The target was a PPC domain-containing protein from Synergistota.

Target sequence: MGSTLVRSGNIISLRLEDGSDLLPELKHLLEKEAVKGAVILSAIGMLRNFTIGWLGPEGYVKKEYNEPYELLSISGTVNIMEDGGVFIHPHAALSGRDHSTVGGHLFSGVVHNTLEAVLLVPEGVSYYRKELEEGGYKKFCPQREEN

Starting minibinder sequence: GKDVEDMNSDEFEAFLESGGFYDKLFSAAKKEDKEKLKELVKAAVRFNYESKTDKAMREYREEAEKNGDKELLKQIDLIEKYKNLEEAIMDGPV

The predicted pose of the binder on its target:
Amino acid sequence: MGSTLVRSGNIISLRLEDGSDLLPELKHLLEKEAVKGAVILSAIGMLRNFTIGWLGPEGYVKKEYNEPYELLSISGTVNIMEDGGVFIHPHAALSGRDHSTVGGHLFSGVVHNTLEAVLLVPEGVSYYRKELEEGGYKKFCPQREEN
Amino acid sequence: GKDVEDMNSDEFEAFLESGGFYDKLFSAAKKEDKEKLKELVKAAVRFNYESKTDKAMREYREEAEKNGDKELLKQIDLIEKYKNLEEAIMDGPV
């Protein structure tokens, strides 16, 4: 088993095993749970082979890290696209062997040893990721669900 | 044969695993087909498959550099430029 997930009410608790491709695997698990939005409350463990970025005026400035780092947190939202697909928007903080800390928009990472995450699924709300103008940027759009 | 814009996550993953995605991506880059490039990279970003596509591009670049393949390097640069832009669009700066 490459992952474990348990849901109780509004809380999803999960573990990813060593070697998991974090974002695609998390996306797959959350799609199976049919979530329409979530908040990453906690994500800890370790990552190797990860890429973080900082958005500048000419696009992202990315940096790749190949050594294992302690994953201190992932903050982020889980959204649903207009086609029903799940989109994860994550920022991570990580510390290296010397305890220096780096962070940014998390583009990729491989789980090293383990990753533990807990997510909140808000009741009565969907989190959409959609463009508000044709050809424009996608935006976080929380909406109250209809009963 | 389905357009990537119409694929769901499972269909897109199968397209990546088959290598079909990369065949279309490099074909579009060779032709400098901007619209097809945007379509393809948009799908990869939408489904959070950047880790796999970034890894593949890195491997292609390493091989192209080893072989002195300047044409492939140009194609890789173009692909990465459009992918970076689409990543920024998806994250929502205005």

All structures here were modelled, and every effect on binding came from a computed interface score rather than an experiment.

The first mutant, Y49L/A88F, was predicted to bind more weakly than the starting design, which therefore stayed as the parent sequence. On the binder, Tyr49 in helix 4 had no consistent partner, while Ala88 in helix 5 sat against the target's Leu55 and Tyr60. The mutant could not be placed reliably on the target. A phenyl ring may have been too large for a spot that suited a methyl group, although the loss of Tyr49 could also have mattered.

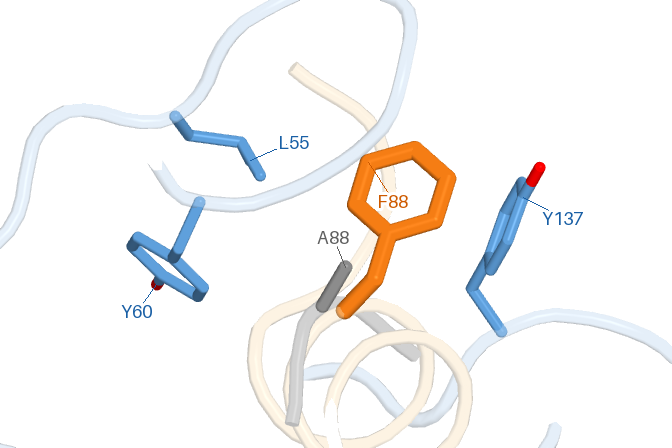
A88F beside target Leu55, Tyr60 and Tyr137, with the old side chain in gray, the new one in orange and target residues in blue. Here and below, any dashes link polar atoms that lie close in one sampled model; the discussion ignores those that don't recur across predictions.

With G92D, computed binding went down. Gly92, in the loop after the binder's helix 5, had formed a backbone-to-backbone hydrogen bond with target Lys138. Glycine can adopt backbone angles that other residues find costly, so aspartate may have disturbed that pairing, but the mutant's model was too uncertain to show it.

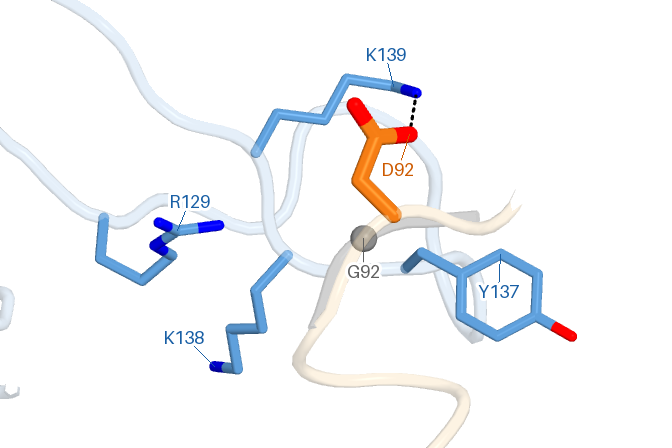
G92D with target Arg129, Tyr137, Lys138 and Lys139.

E50N was inferior by the score. Glu50, in helix 4 of the binder, had only grazed target Phe107, and the asparagine version had no dependable bound arrangement. So faint a contact did not explain the loss.

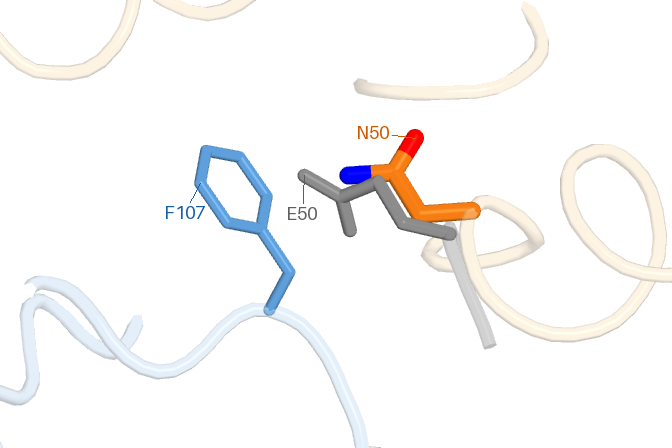
E50N next to target Phe107.

Predicted binding was reduced by N84A. From helix 5, the binder's Asn84 had rested against target Gly59 and Tyr60 and hydrogen-bonded to the Tyr60 backbone. An alanine side chain cannot make that bond, which may be why the mutant found no well-defined position on the target.

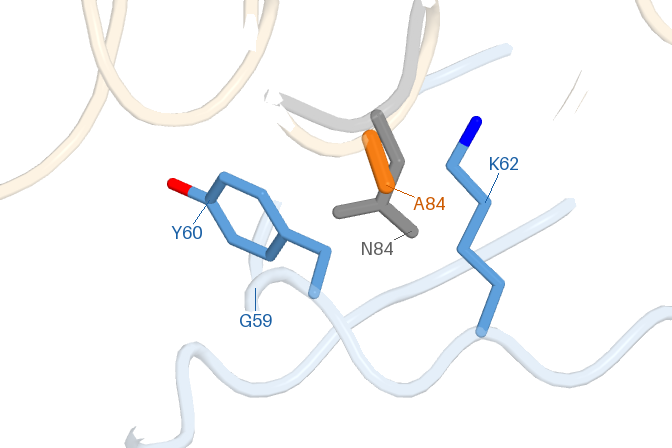
N84A with target Gly59, Tyr60 and Lys62.

The G92S mutant was predicted to bind more weakly, and its placement was uncertain. Serine is small and neutral, so the earlier result with aspartate was probably about more than charge. Both suggested that the binder needed glycine's flexibility, or its lack of a side chain, to meet the backbone of target Lys138.

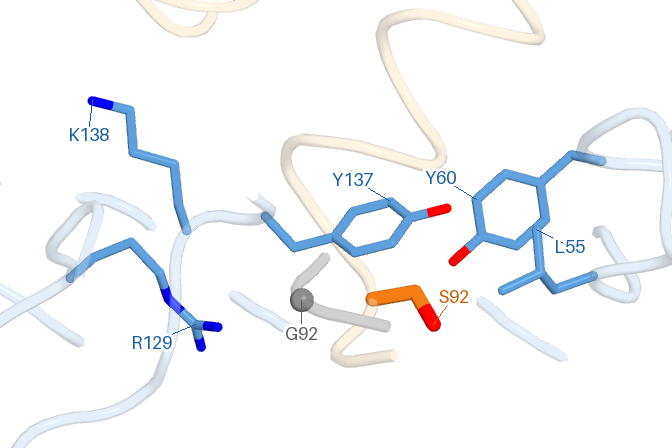
G92S among target Leu55, Tyr60, Arg129, Tyr137 and Lys138.

For N48W/S51N, computed binding fell. Asn48, in the binder loop between helices 3 and 4, had lain against target Phe87 and hydrogen-bonded to the backbone of target Ile88. The binder's Ser51 had bonded to Asp21 and touched Ser108 on the target. No trustworthy complex emerged for the mutant. Both replacements were larger and could have spoiled the geometry of these hydrogen bonds, but their effects could not be separated.

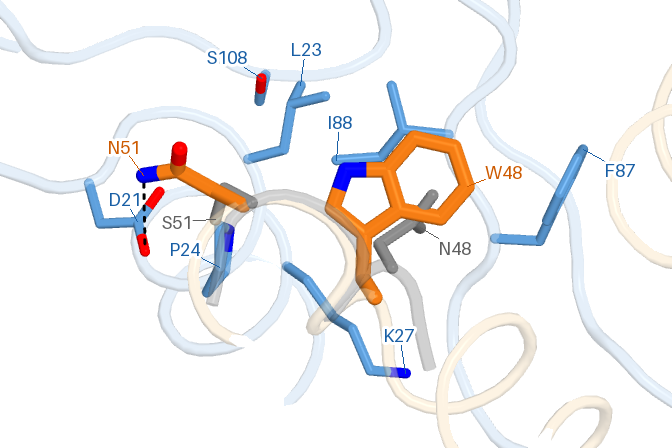
N48W/S51N with nearby target residues, including Asp21, Phe87, Ile88 and Ser108.

N48L/G92W also proved inferior by the score, leaving the binding mode unresolved. Leucine is about the size of asparagine but lacks the amide that had reached the backbone of target Ile88. Tryptophan, meanwhile, put the largest side chain where glycine had paired with target Lys138. Either change might have been enough.

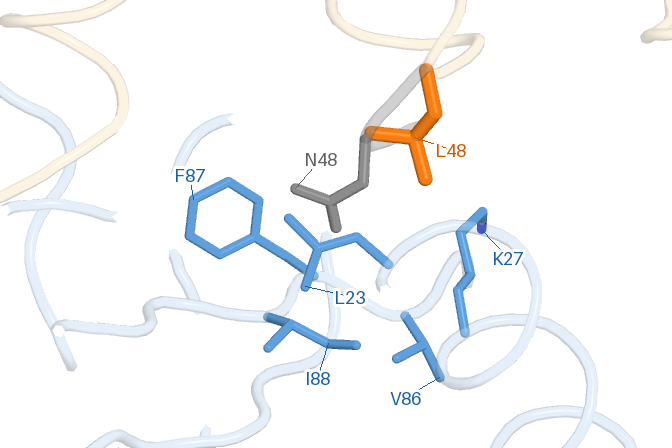
N48L with target Leu23, Lys27, Val86, Phe87 and Ile88.

S51P/K52Y reduced predicted binding. Both positions lay early in binder helix 4 near target Asp21, to which Ser51 hydrogen-bonded and which Lys52 merely brushed. Proline removed the serine hydroxyl and constrained the backbone, a plausible cause, though without a credible model of the complex the tyrosine could not be cleared.

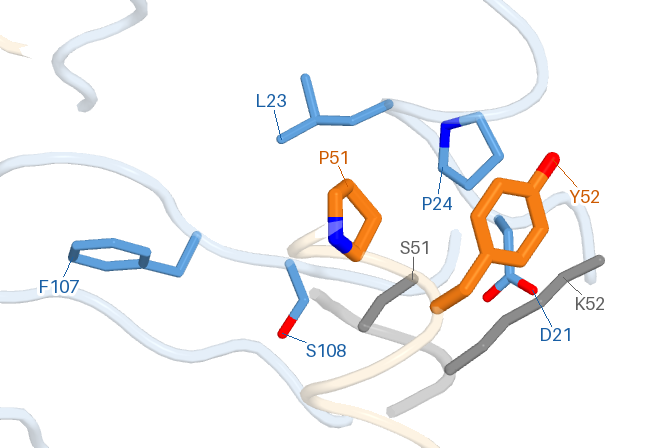
S51P/K52Y with target Asp21, Leu23, Pro24, Phe107 and Ser108.

Computed binding dropped with I89E. In helix 5, binder Ile89 had leaned on target Tyr137 while its main chain hydrogen-bonded to that of target Lys138. The glutamate's contacts could not be established. Its charge might seem a match for the lysine, but the result suggested that a hydrophobic surface against the aromatic ring mattered more.

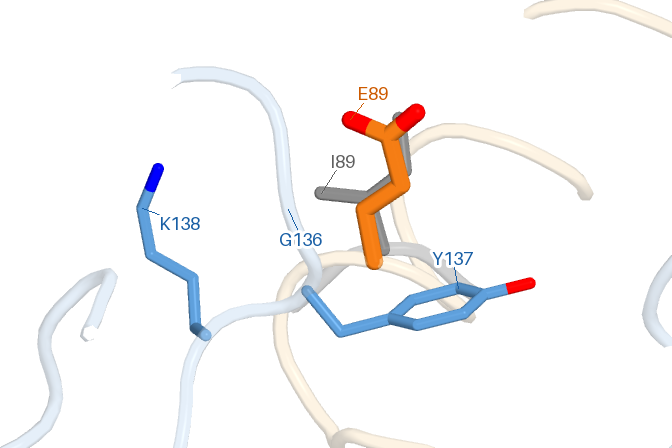
I89E beside target Gly136, Tyr137 and Lys138.

The K52H/M90Y mutant was predicted to bind more weakly and did not dock convincingly. Binder Lys52 had hardly engaged the target, whereas Met90 in helix 5 had nestled among target Met81, Phe87 and Lys138. That made M90Y the likelier culprit, since a rigid ring may not fit where a flexible methionine does, but it was not tested alone.

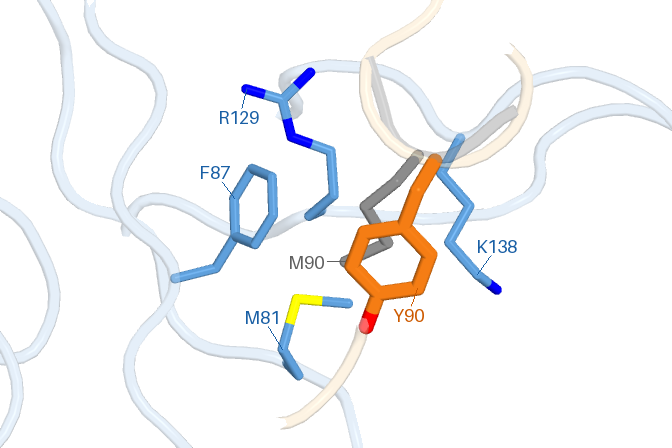
M90Y with target Met81, Phe87, Arg129 and Lys138.

A88M/M90Y was inferior to the parent sequence by the score. It enlarged two side chains on binder helix 5, one facing target Leu55 and Tyr60 and the other facing target Met81, Phe87 and Lys138. Crowding may have kept the helix from seating, although the new contacts were too uncertain to read.

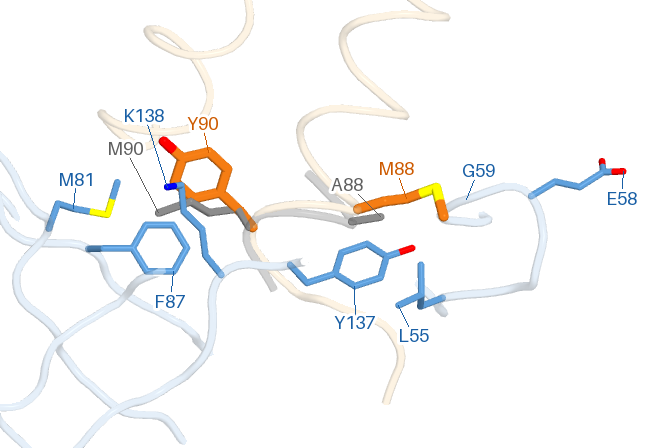
A88M/M90Y with surrounding target residues, including Leu55, Met81, Phe87 and Lys138.

With E50Q/N84D, predicted binding was reduced, so the starting design remained the parent sequence. The mutant had no clear orientation on the target. Aspartate keeps the shape of binder Asn84 but loses its side-chain hydrogen-bond donor, which may have broken the link to the backbone of target Tyr60. Binder Glu50 had already proved sensitive despite its slight contact, so it could have contributed too.

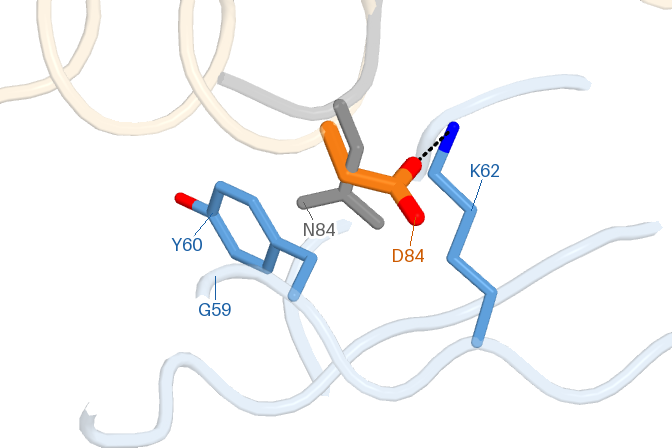
N84D with target Gly59, Tyr60 and Lys62.

P93G was predicted to bind more tightly and became the parent sequence. In the binder's C-terminal loop, Pro93 had pressed against target Leu55 and Tyr137, which glycine only skimmed. However, the backbone of binder Val94 gained hydrogen bonds to target Tyr60 and His105, while binder Asp91 gave up its hydrogen bond and packing with Tyr60. Removing the proline ring apparently let the tail settle into a position worth more than the lost contacts.

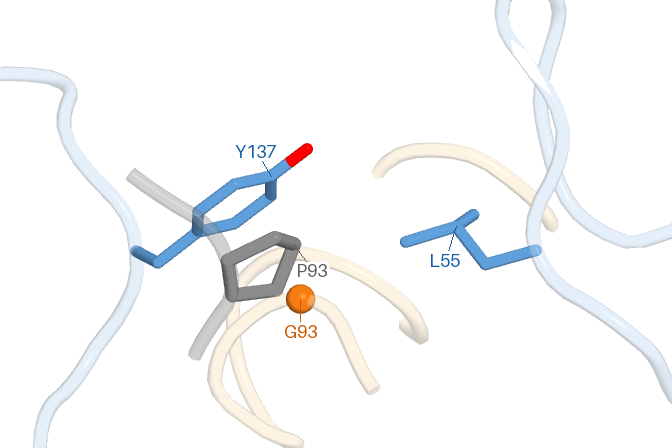
P93G beside target Leu55 and Tyr137.

On that new parent sequence, G93F sent computed binding down, and glycine was kept. A phenyl ring might in principle have built on the light contact with target Leu55 and Tyr137, but no reliable complex resulted. Since glycine outranked both proline and phenylalanine, flexibility or small size seemed to count for more here than hydrophobic contact.

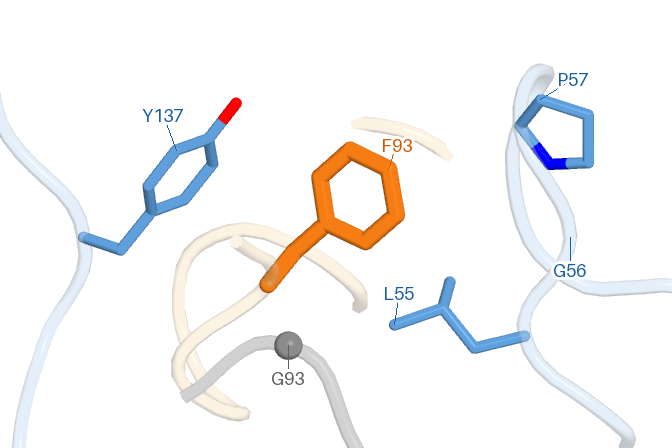
G93F with target Leu55, Gly56, Pro57 and Tyr137.

D91N improved predicted binding and was carried forward alongside P93G. At the end of binder helix 5, Asp91 had touched target Phe87, His89 and His105, with a side-chain hydrogen bond to His105 and a backbone one to target Arg129. Asn91 kept only the packing against the histidines, so the contacts did not account for the gain. One possibility is that a neutral amide cost less to shield from water than a carboxylate.

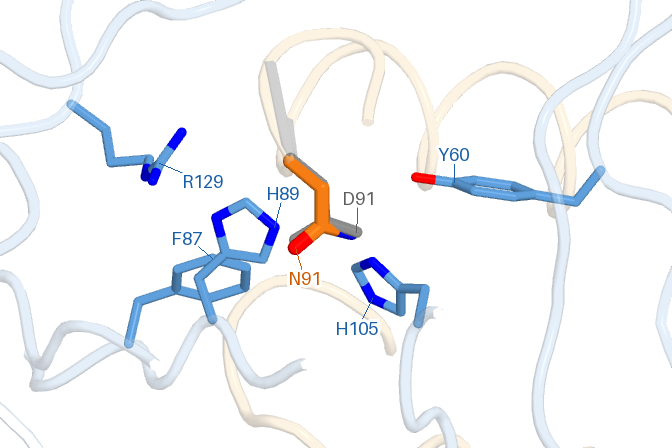
D91N among target Tyr60, Phe87, His89, His105 and Arg129.

N48Q/N91Y was predicted to bind far more tightly, and both substitutions joined the parent sequence. Binder Gln48 preserved asparagine's contact with target Phe87 and its hydrogen bond to the backbone of target Ile88, and the longer side chain also packed against Ile88. Binder Tyr91 kept the contacts with target His89 and His105, added target Phe87 and Phe107, and restored the backbone hydrogen bond to target Arg129. An uncharged ring plausibly suited this aromatic patch, though neither substitution could be credited alone.

The interface shifted elsewhere too. Binder Ser9 and the backbone of binder Phe47 gained hydrogen bonds to target Lys27, and binder Arg46 gained one to the backbone of target Val86. In exchange, binder Asp54 lost its salt bridge to target Lys62, and binder Ala88 came away from target Leu55 and Tyr60.

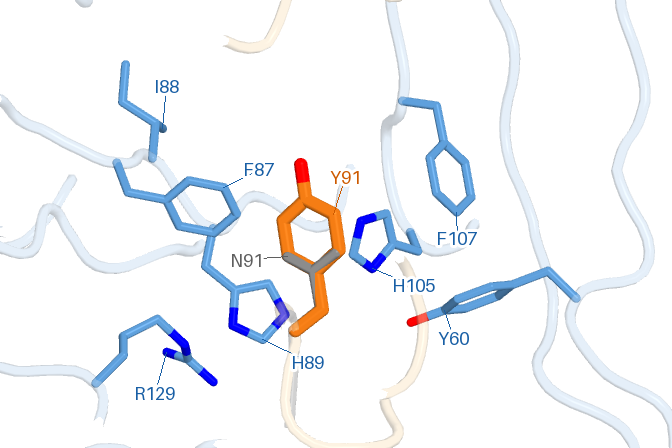
N91Y with neighbouring target residues, including Phe87, His89, His105, Phe107 and Arg129.

N84Y was inferior by the score and was not retained. Binder Tyr84 still touched target Gly59 and reached target Lys62, but lost asparagine's packing with target Tyr60 and the bond to its backbone. Farther away, binder Phe47 and Tyr49 lost hydrogen bonds to target Lys27 and His28, respectively, and binder Arg46 came close to the like-charged Lys27. A recovered salt bridge from binder Asp54 to target Lys62 and new packing of binder Glu50 against target Phe107 evidently did not compensate. As with alanine and aspartate, the result pointed to a need for the amide at this position.

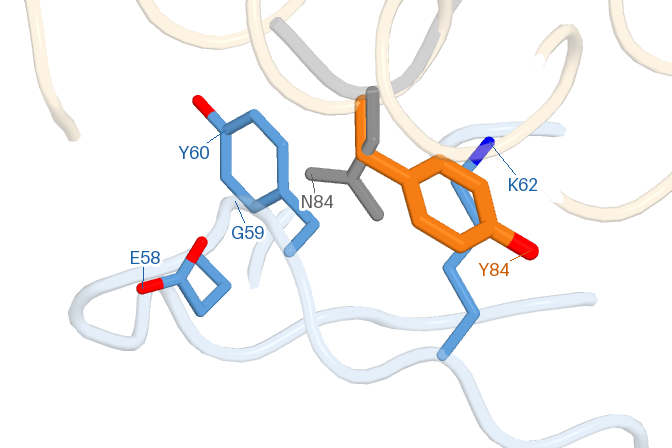
N84Y with target Glu58, Gly59, Tyr60 and Lys62.

The best design overall carried N48Q/D91Y/P93G relative to the start and was predicted to bind far more tightly than that design.

Final sequence: GKDVEDMNSDEFEAFLESGGFYDKLFSAAKKEDKEKLKELVKAAVRFQYESKTDKAMREYREEAEKNGDKELLKQIDLIEKYKNLEEAIMYGGV

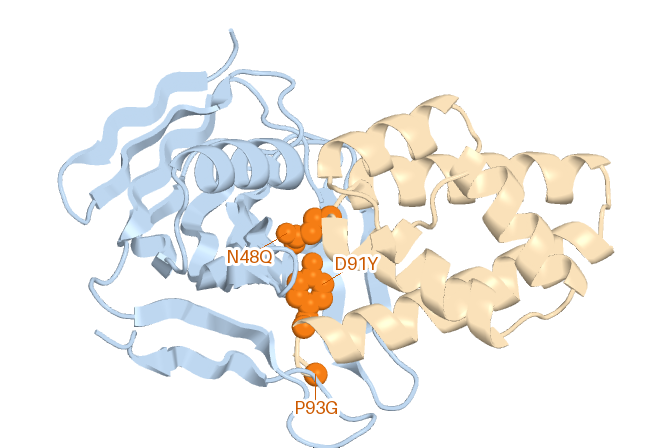
The whole final complex, with the target in pale blue, the binder in pale orange and the N48Q/D91Y/P93G substitutions as orange spheres.

Against this target, the predictions favored an interface carried by binder helix 5, its trailing loop and the region around position 48. Position 91 did better uncharged, and the best combination put tyrosine there among target Phe87, His89, His105 and Phe107, together with a glutamine at 48 whose amide bonded to the backbone of target Ile88. They also favored the binder's Asn84 for reaching the backbone of target Tyr60, its hydrophobic Ile89 against target Tyr137, and glycines at 92 and 93, which seemed to let the tail bind through its main chain. Around these, binder Met90 rested on target Phe87 and Lys138, while binder Arg46, Arg58 and Glu87, never varied, formed salt bridges with target Asp83, Glu64 and Lys62, respectively.

The changes to avoid, by the same predictions, were adding side chains at binder positions 92 or 93, placing a negative charge at 89, and replacing Asn84 or Glu50. Extra bulk at 88 or 90, hydrophobic residues at 48 and loss of Ser51 also looked unfavorable, though that evidence came only from double mutants.